# Mutating a nanobody against an ANTAR domain-containing protein

The target was an ANTAR domain-containing protein from Micrococcaceae.

Target sequence: MVTRADALQYELGQGPCLTAWAMEETVIVRDVETDPRWPDWTDAVKGMPIHAVVSTPLIAEQECIGALKIYSDRAGAFDEDEARVLELFAAPAATLLANIQASEAPHRISEALAESLHSRDLVNRACGILMQRHSLTVDMALAELMRRARQQNSTLGQISADLVAGIPAALD

Starting nanobody, numbered sequentially: QVQLQESGGGLVQAGGSLRLSCAASGSISSKYVLTWYRQAPGKQREWVATMFKEDVFIYASSVEGRFTLSRDNAKNTVYLQMNSLKPEDTAVYYCNLIQGYDAYWGQGTQVTVSS

Predicted complex (target, then binder):
Amino acid sequence: MVTRADALQYELGQGPCLTAWAMEETVIVRDVETDPRWPDWTDAVKGMPIHAVVSTPLIAEQECIGALKIYSDRAGAFDEDEARVLELFAAPAATLLANIQASEAPHRISEALAESLHSRDLVNRACGILMQRHSLTVDMALAELMRRARQQNSTLGQISADLVAGIPAALD
Amino acid sequence: QVQLQESGGGLVQAGGSLRLSCAASGSISSKYVLTWYRQAPGKQREWVATMFKEDVFIYASSVEGRFTLSRDNAKNTVYLQMNSLKPEDTAVYYCNLIQGYDAYWGQGTQVTVSS
């Protein structure tokens, strides 16, 4: 369902992630039902568990090469604090992706978006594990994953994959 | 604080061409997203094409290869060149501009393609 919401942005030519990429600014959607910016995307995701979004551009060497995003099923789940955390991950992620893309084939924006979609599933599953183990809210679980990734000099995707696989984090 | 004015619509025979214009006035950012939509009678609004900053354009599959976006930065105007028009392209065409947290809409221009 969340993967479908991402694909709909590309199919409809509108959405928070595309806007973050085009504007080169973090986009916060506090309530999908009241945000006027993407009426076709908003209508298409109606009924999905997507009520808040934060998306931030991936900028390397002054070029926007993609965007990261997080969805929530709770309106008001994201404000500037969550946006700042996501921005902290975006800078090193953009640098890494730019180095990989410079040595490979074109169409890098589509590839970065596809990688973001893949990693989100792992992040959601890892958040569920942390929520169960430590009685965290979804927001607290995501913040904890981001903190672990930063402290271990790893990616959010790798930390999530390790947690889902049952591998203890180095900083537990 | 942004006003959009579409123009260039009209009646044309199938296979013909039209060029639509969306002129923006007011407090326009250097970073905006401009989108063309269309709505035929009794149907939902349909995405047509989007111009992102610079010269990055994407098109709906129904018009790709036939429609082309371009812009004139000096006039804050975005053009939609519509070639090889078909009767199913008949609709009111609207432009939409997003900057910051704001969305702006024009009033639309009618395009009618006769067989």
């Amino acid at each position: 369902m969340v993967t479908r919401a991402d694909a709909l942005q590309y199919e409809l030519g509108q959405g928070p992630c595309l806007t973050a990429w085009a504007m080169e600014e973090t986009v916060i959607v506090r309530d999908v039902e009241t945000d006027p910016r993407w009426p076709d995307w908003t209508d298409a995701v109606k009924g999905m568990p997507i009520h808040a979004v934060v998306s931030t551009p991936l900028i390397a060497e002054q070029e926007c090469i993609g965007a990261l995003k997080i969805y929530s099923d709770r309106a008001g789940a994201f404000d500037e604090d969550e946006a700042r955390v996501l921005e902290l991950f975006a800078a090193p992620a953009a640098t890494l992706l730019a180095n990989i893309q410079a040595s490979e084939a074109p169409h890098r924006i589509s590839e970065a978006l596809a990688e973001s979609l893949h990693s989100r599933d792992l992040v959601n599953r890892a958040c569920g594990i942390l929520m169960q183990r430590h009685s965290l809210t979804v927001d607290m679980a995501l913040a904890e994953l981001m903190r672990r990734a930063r402290q271990q000099n790893s990616t959010l995707g790798q930390i999530s994959a390790d947690l889902v696989a049952g591998i203890p984090a180095a900083l537990d | 604080q942004v006003q959009l004015q579409e123009s260039g619509g009209g009646l044309v025979q199938a296979g013909g061409s039209l060029r639509l214009s969306c002129a923006a006035s007011g407090s326009i950012s250097s970073k905006y997203v401009l989108t063309w939509y269309r709505q035929a009678p009794g149907k939902q609004r349909e995405w047509v094409a989007t111009m992102f900053k610079e010269d990055v354009f994407i098109y709906a599959s129904s018009v790709e290869g036939r429609f082309t976006l371009s812009r004139d930065n000096a006039k804050n105007t975005v053009y939609l060149q519509m070639n090889s028009l078909k009767p199913e392209d008949t609709a009111v065409y609207y432009c939409n501009l997003i900057q910051g947290y704001d969305a702006y809409w024009g009033q639309g221009t009618q395009v009618t393609v006769s067989s």

All structures and effects on binding were predicted computationally, not measured.

## CDR3 and CDR2

The first candidate, Ala103Leu in the binder's CDR3, was predicted to bind much more tightly and became the best design so far. The starting nanobody could not be placed reliably on the target, whereas Leu103 now rested against target Pro36 and Arg37. The longer side chain probably supplied useful nonpolar contact with the proline ring and the arginine's carbon chain.

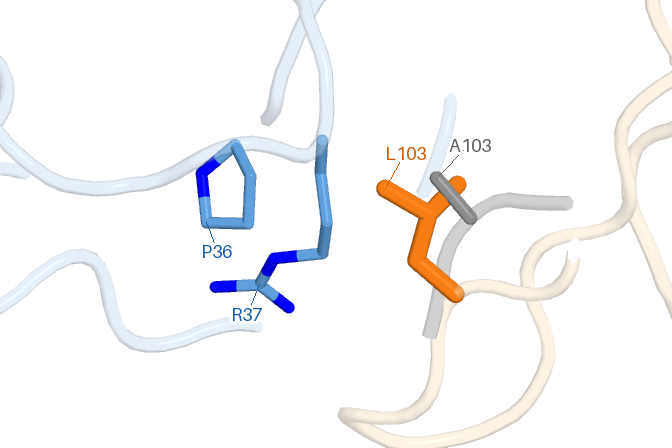
Ala103Leu beside target Pro36 and Arg37, with the old side chain gray, the new one orange and target residues blue. The close-ups each come from a single predicted structure, whose polar contacts are dashed; some don't hold up in repeat predictions, and the text doesn't count them.

For Phe52Trp in CDR2, computed binding fell sharply. Phe52 had nestled among target Gly13, Leu18, Trp21 and Ala22, but the mutant had no dependable binding geometry. The indole may have been too large for this mostly nonpolar patch, and Phe52 stayed.

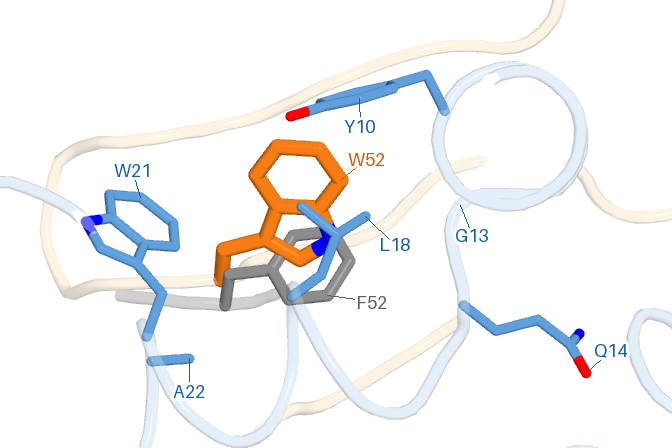
Phe52Trp near target Gly13, Leu18, Trp21 and Ala22.

Pairing Phe52Trp with Tyr101Phe in CDR3 also had a strongly negative predicted effect, and neither was kept. Tyr101 had touched target Ile28, but the new complex was too uncertain to interpret. Since Phe52Trp alone had done similar damage, this said little about removing the tyrosine hydroxyl.

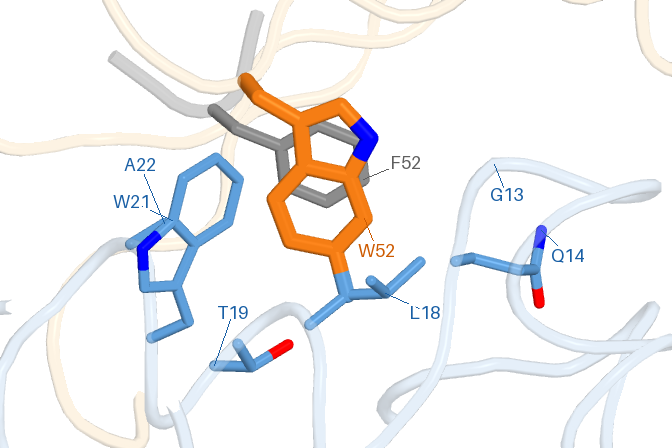
Phe52Trp from the double mutant, with target Leu18, Thr19, Trp21 and Ala22.

Lys53Arg in CDR2 was predicted to weaken binding and was dropped. Lysine had contacted target Trp21 and Ala22 and formed a salt bridge with Glu24. Arginine kept the bridge and the Trp21 contact, and gained a hydrogen bond to the Trp21 backbone, but lost Ala22. That trade did not clearly explain the decline.

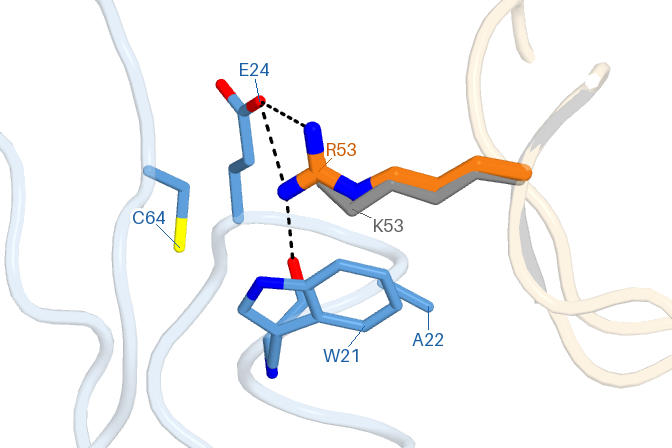
Lys53Arg alongside target Trp21, Ala22 and Glu24.

With Phe52Tyr, the nanobody was predicted to bind far more weakly, so phenylalanine remained. A single added hydroxyl left its placement uncertain, perhaps because the patch around target Leu18 and Trp21 accommodated neither extra length nor a buried polar group.

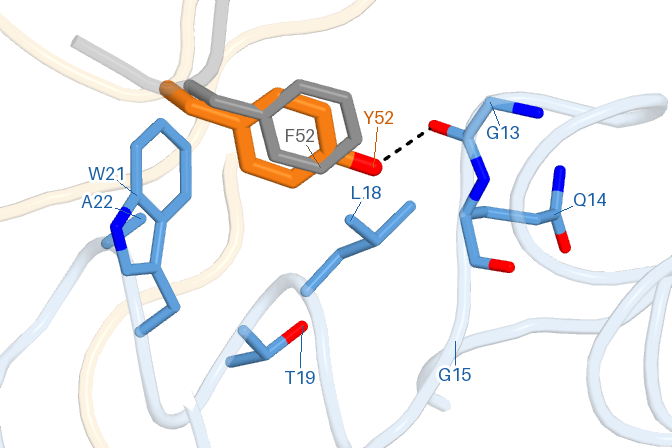
Phe52Tyr among target Gly13, Leu18, Trp21 and Ala22.

Combining Ile98Phe with the reversion Leu103Ala, both in CDR3, lowered computed binding, and the pair was discarded. Ile98 had contacted target Arg37, and phenylalanine also reached Thr19 and Trp38. Ala103 retained target Pro36 but lost Arg37.

The whole nanobody shifted as well. Its Lys31 traded contact with target Glu24 for a salt bridge to Glu25, its Val33 and Phe52 reached target Met23, and its Thr50 and Phe52 lost their hold on target Gly13. The gains apparently did not cover the losses.

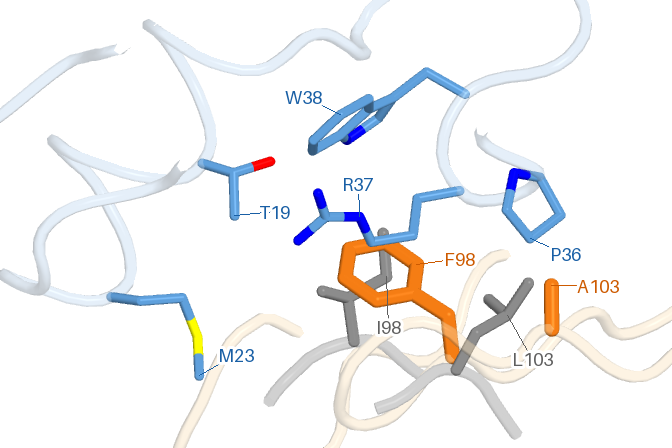
Ile98Phe and Leu103Ala with target Thr19, Pro36, Arg37 and Trp38.

Tyr101Ser with Leu103Ile was predicted to diminish binding and was not retained. Ile103 still met target Pro36 and Arg37, while Ser101 gave up target Ile28 and only grazed Arg37. Losing the aromatic ring was a plausible cause, although isoleucine's different branching could also have mattered.

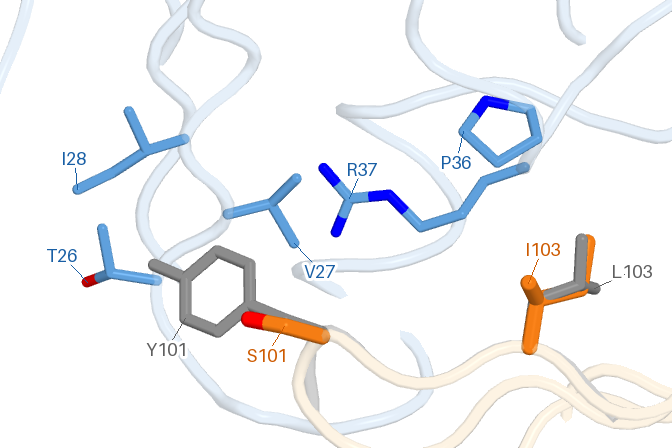
Tyr101Ser and Leu103Ile near target Ile28, Pro36 and Arg37.

## CDR1 and the surface around target Glu24 and Glu25

Computed binding dropped steeply for Val33Phe in CDR1 plus Gly100Pro in CDR3, and both were set aside. Val33 had leaned on target Thr19, and Gly100 had skimmed target Met23, Glu25 and Arg37. No trustworthy complex emerged for the mutant. Either crowding by the phenyl ring or proline's restriction of the loop could have been responsible.

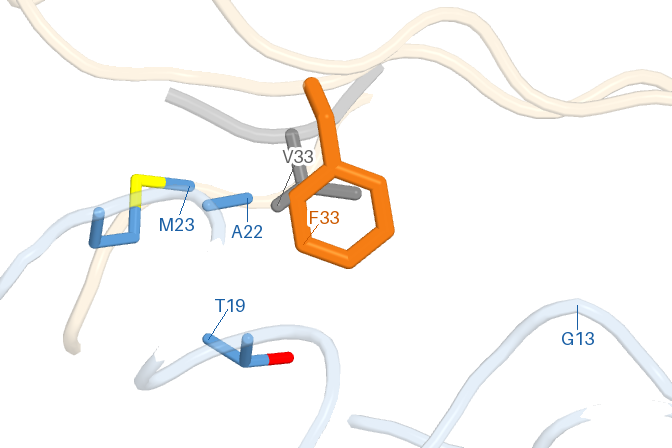
Val33Phe beside target Thr19, Ala22 and Met23.

Lys53Ile together with Tyr101Ser had a large negative predicted effect, leaving the best design so far unchanged. The binding geometry became unreliable. Isoleucine could not preserve the salt bridge to target Glu24, and serine lacked the ring that had met target Ile28, so two loops may have lost support at once.

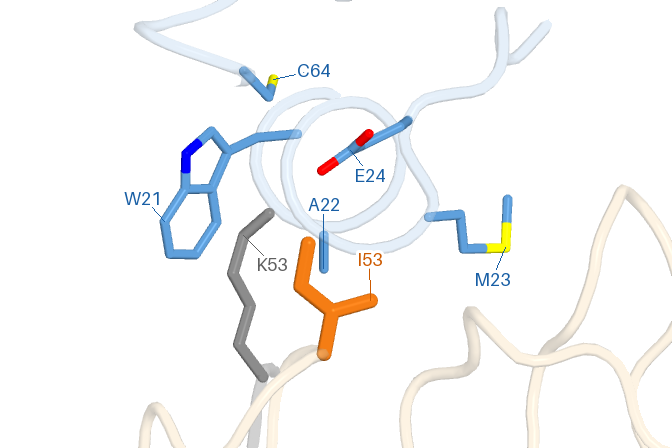
Lys53Ile laid onto the earlier design's pose, near target Trp21, Ala22 and Glu24.

Ser29Arg and Lys31Arg in CDR1 were predicted to strengthen binding, and both joined Leu103 in the best design so far. Ser29 had lacked a consistent partner, whereas Arg29 formed a salt bridge with target Glu25. Arg31 preserved lysine's contacts with target Met23 and Glu24 and added a salt bridge to Glu24. Long, positive side chains seemed to suit this acidic pair, though neither mutation was tested alone.

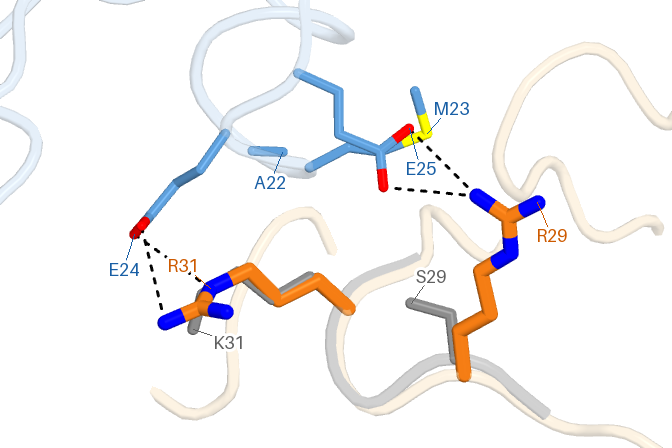
Ser29Arg and Lys31Arg with target Met23, Glu24 and Glu25.

## Packing and polar contacts in CDR2 and CDR3

The predicted effect of Leu103Tyr was negative, so leucine stayed. Both side chains lay against target Pro36 and Arg37, and the contacts alone did not explain the difference.

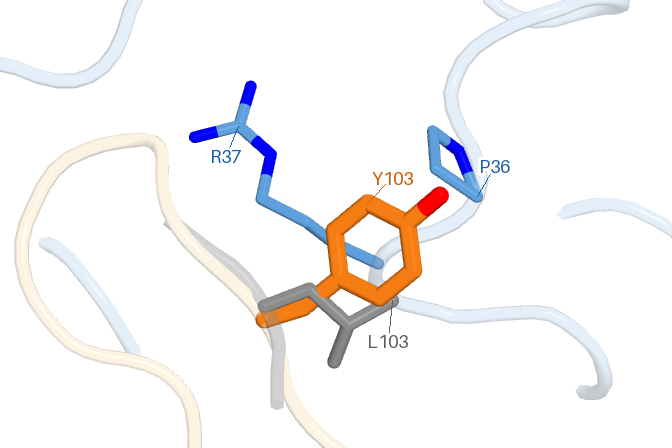
Leu103Tyr beside target Pro36 and Arg37.

Phe52Leu with Ile58Met, both in CDR2, raised computed binding and gave a new best design so far. Leu52 kept target Leu18, Trp21 and Ala22 but released Gly13. Where Ile58 had only brushed target Tyr10, Met58 settled against both Tyr10 and Gly13. Flexible methionine may have extended the contact surface while leucine still covered the nonpolar patch, but their contributions could not be separated.

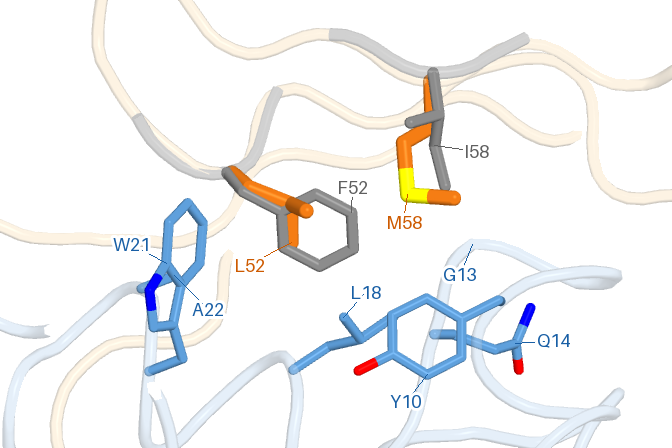
Phe52Leu and Ile58Met among target Tyr10, Gly13, Leu18, Trp21 and Ala22.

A candidate carrying Lys53Thr and Gly100Met was predicted to bind much more weakly and was rejected. By then, Lys53 also hydrogen-bonded to the backbone of target Trp21, in addition to its Glu24 salt bridge. Short, neutral threonine was unlikely to replace it, and methionine added bulk where there had been no side chain. Without a reliable mutant complex, both explanations remained tentative.

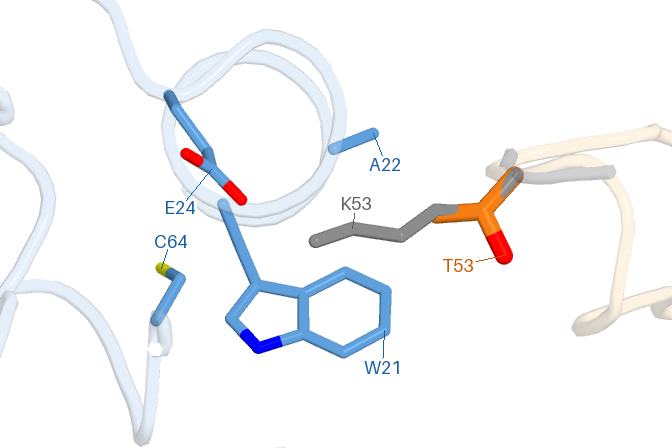
Lys53Thr near target Trp21, Ala22 and Glu24.

Thr50Leu in CDR2 plus Ile98Tyr sent computed binding far down, and neither was adopted. Thr50 had hydrogen-bonded to the backbone of target Gly13, and Ile98 had sat against target Arg37 and Trp38. The mutant could not be positioned with confidence, possibly because leucine lacked the hydroxyl or tyrosine fitted poorly.

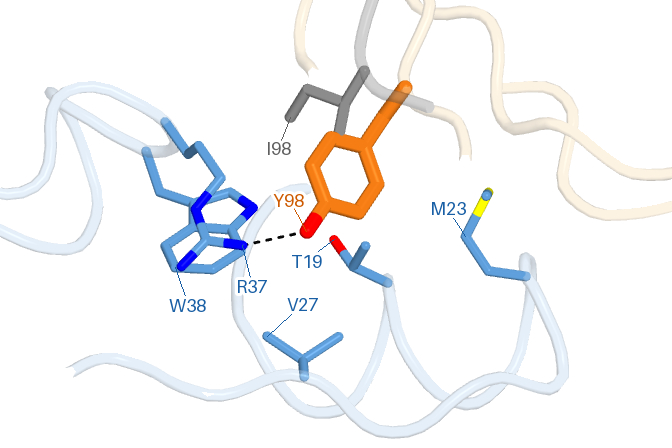
Ile98Tyr with target Thr19, Met23, Arg37 and Trp38.

Thr50Ser left predicted binding essentially unchanged, and threonine was retained. Serine made the same hydrogen bond to the backbone of target Gly13, suggesting that threonine's methyl group contributed little.

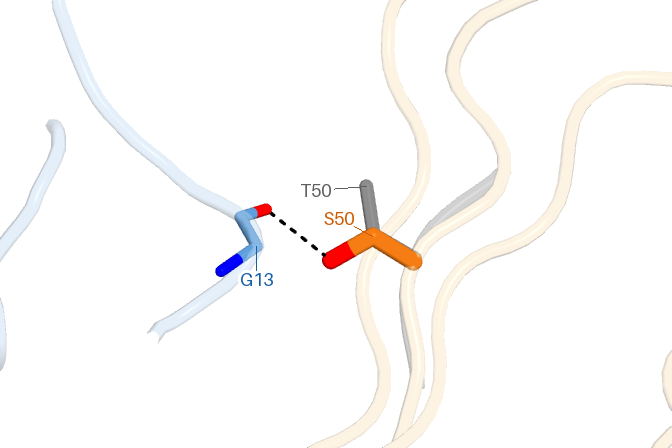
Thr50Ser beside target Gly13.

Leu52Asn with Gly100Arg was predicted to weaken binding greatly and was not carried forward. Polar Asn52 kept target Trp21 and Ala22 but lost Leu18, which binder Met58 picked up. Arg100 gained a salt bridge to target Glu25, yet neighbouring Tyr101 lost its packing against target Ile28 and its hydrogen bonds to the Thr26 and Ile28 backbone. The new charge pair apparently could not offset disruption in both loops.

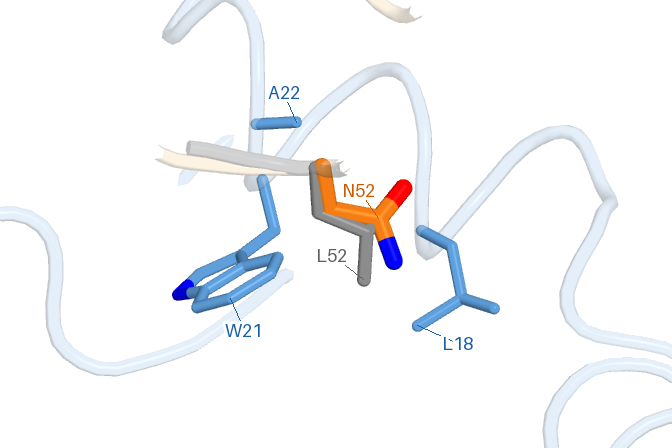
Leu52Asn near target Leu18, Trp21 and Ala22.

For Ile98Val with Gly100Asp, the predicted effect was strongly negative, and both were dropped. The smaller Val98 kept target Arg37 but lost Trp38. Asp100 made a backbone hydrogen bond to target Arg37 while bringing its negative charge close to Glu25, a likely source of repulsion.

Elsewhere, binder Trp47, Met58 and Leu103 gained contacts with target Glu11, Leu18 and Pro39, respectively, while binder Arg45 lost Pro39. Binder Tyr101 again lost its hydrogen bonds to the target backbone, hinting that Gly100 helped position it.

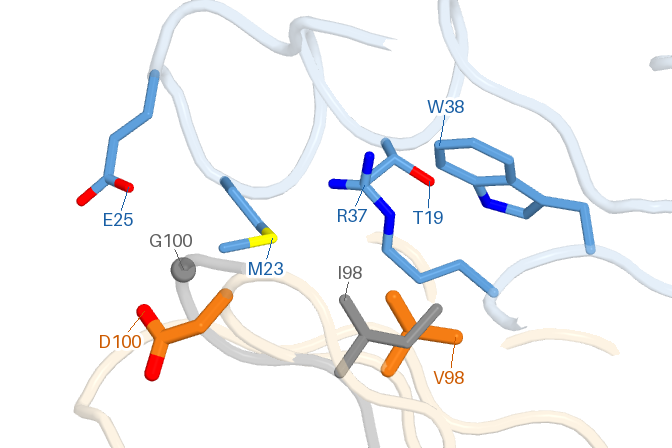
Ile98Val and Gly100Asp with target Glu25, Arg37 and Trp38.

## The whole interface

The best design overall carried Ser29Arg, Lys31Arg, Phe52Leu, Ile58Met and Ala103Leu. It was predicted to bind far more tightly than the starting nanobody, with a confidently modelled interface.

Final sequence: QVQLQESGGGLVQAGGSLRLSCAASGSIRSRYVLTWYRQAPGKQREWVATMLKEDVFMYASSVEGRFTLSRDNAKNTVYLQMNSLKPEDTAVYYCNLIQGYDLYWGQGTQVTVSS

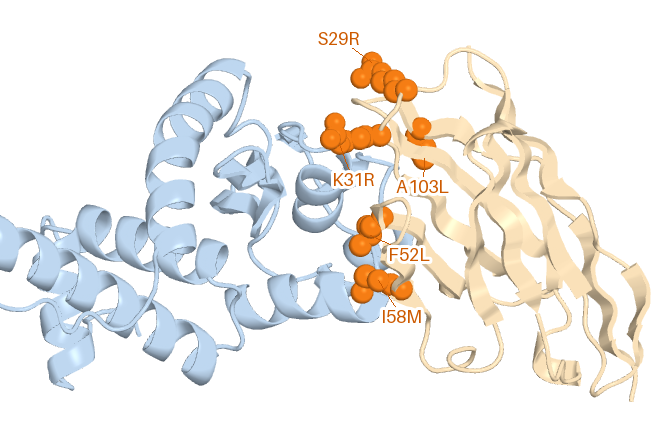
The final complex, with the target pale blue, the binder pale orange and side chains that differ from the start as orange spheres.

The predictions favored positive side chains facing target Glu24 and Glu25: arginines at binder positions 29 and 31, and lysine at 53. They also favored medium-sized nonpolar side chains, with Leu52 on target Leu18, Trp21 and Ala22, Met58 on target Tyr10 and Gly13, Ile98 on target Arg37 and Trp38, and Leu103 on target Pro36 and Arg37. Hydrogen bonds to the target backbone came from Tyr101 and from position 50, where threonine and serine served about equally.

Binder Val33 and Val56 added contacts with target Thr19 and Trp21, respectively. Framework residues Tyr37, Arg45 and Trp47 completed the interface around target Leu12 to Gln14, Pro39 and Asp40, though they were never varied.

The clearest things to avoid, according to the predictions, were tryptophan or tyrosine at binder position 52, alanine or tyrosine at 103, and arginine at 53. They also argued for keeping Val33, Ile98, Gly100, Tyr101 and the charge at 53, although that evidence came only from paired mutations.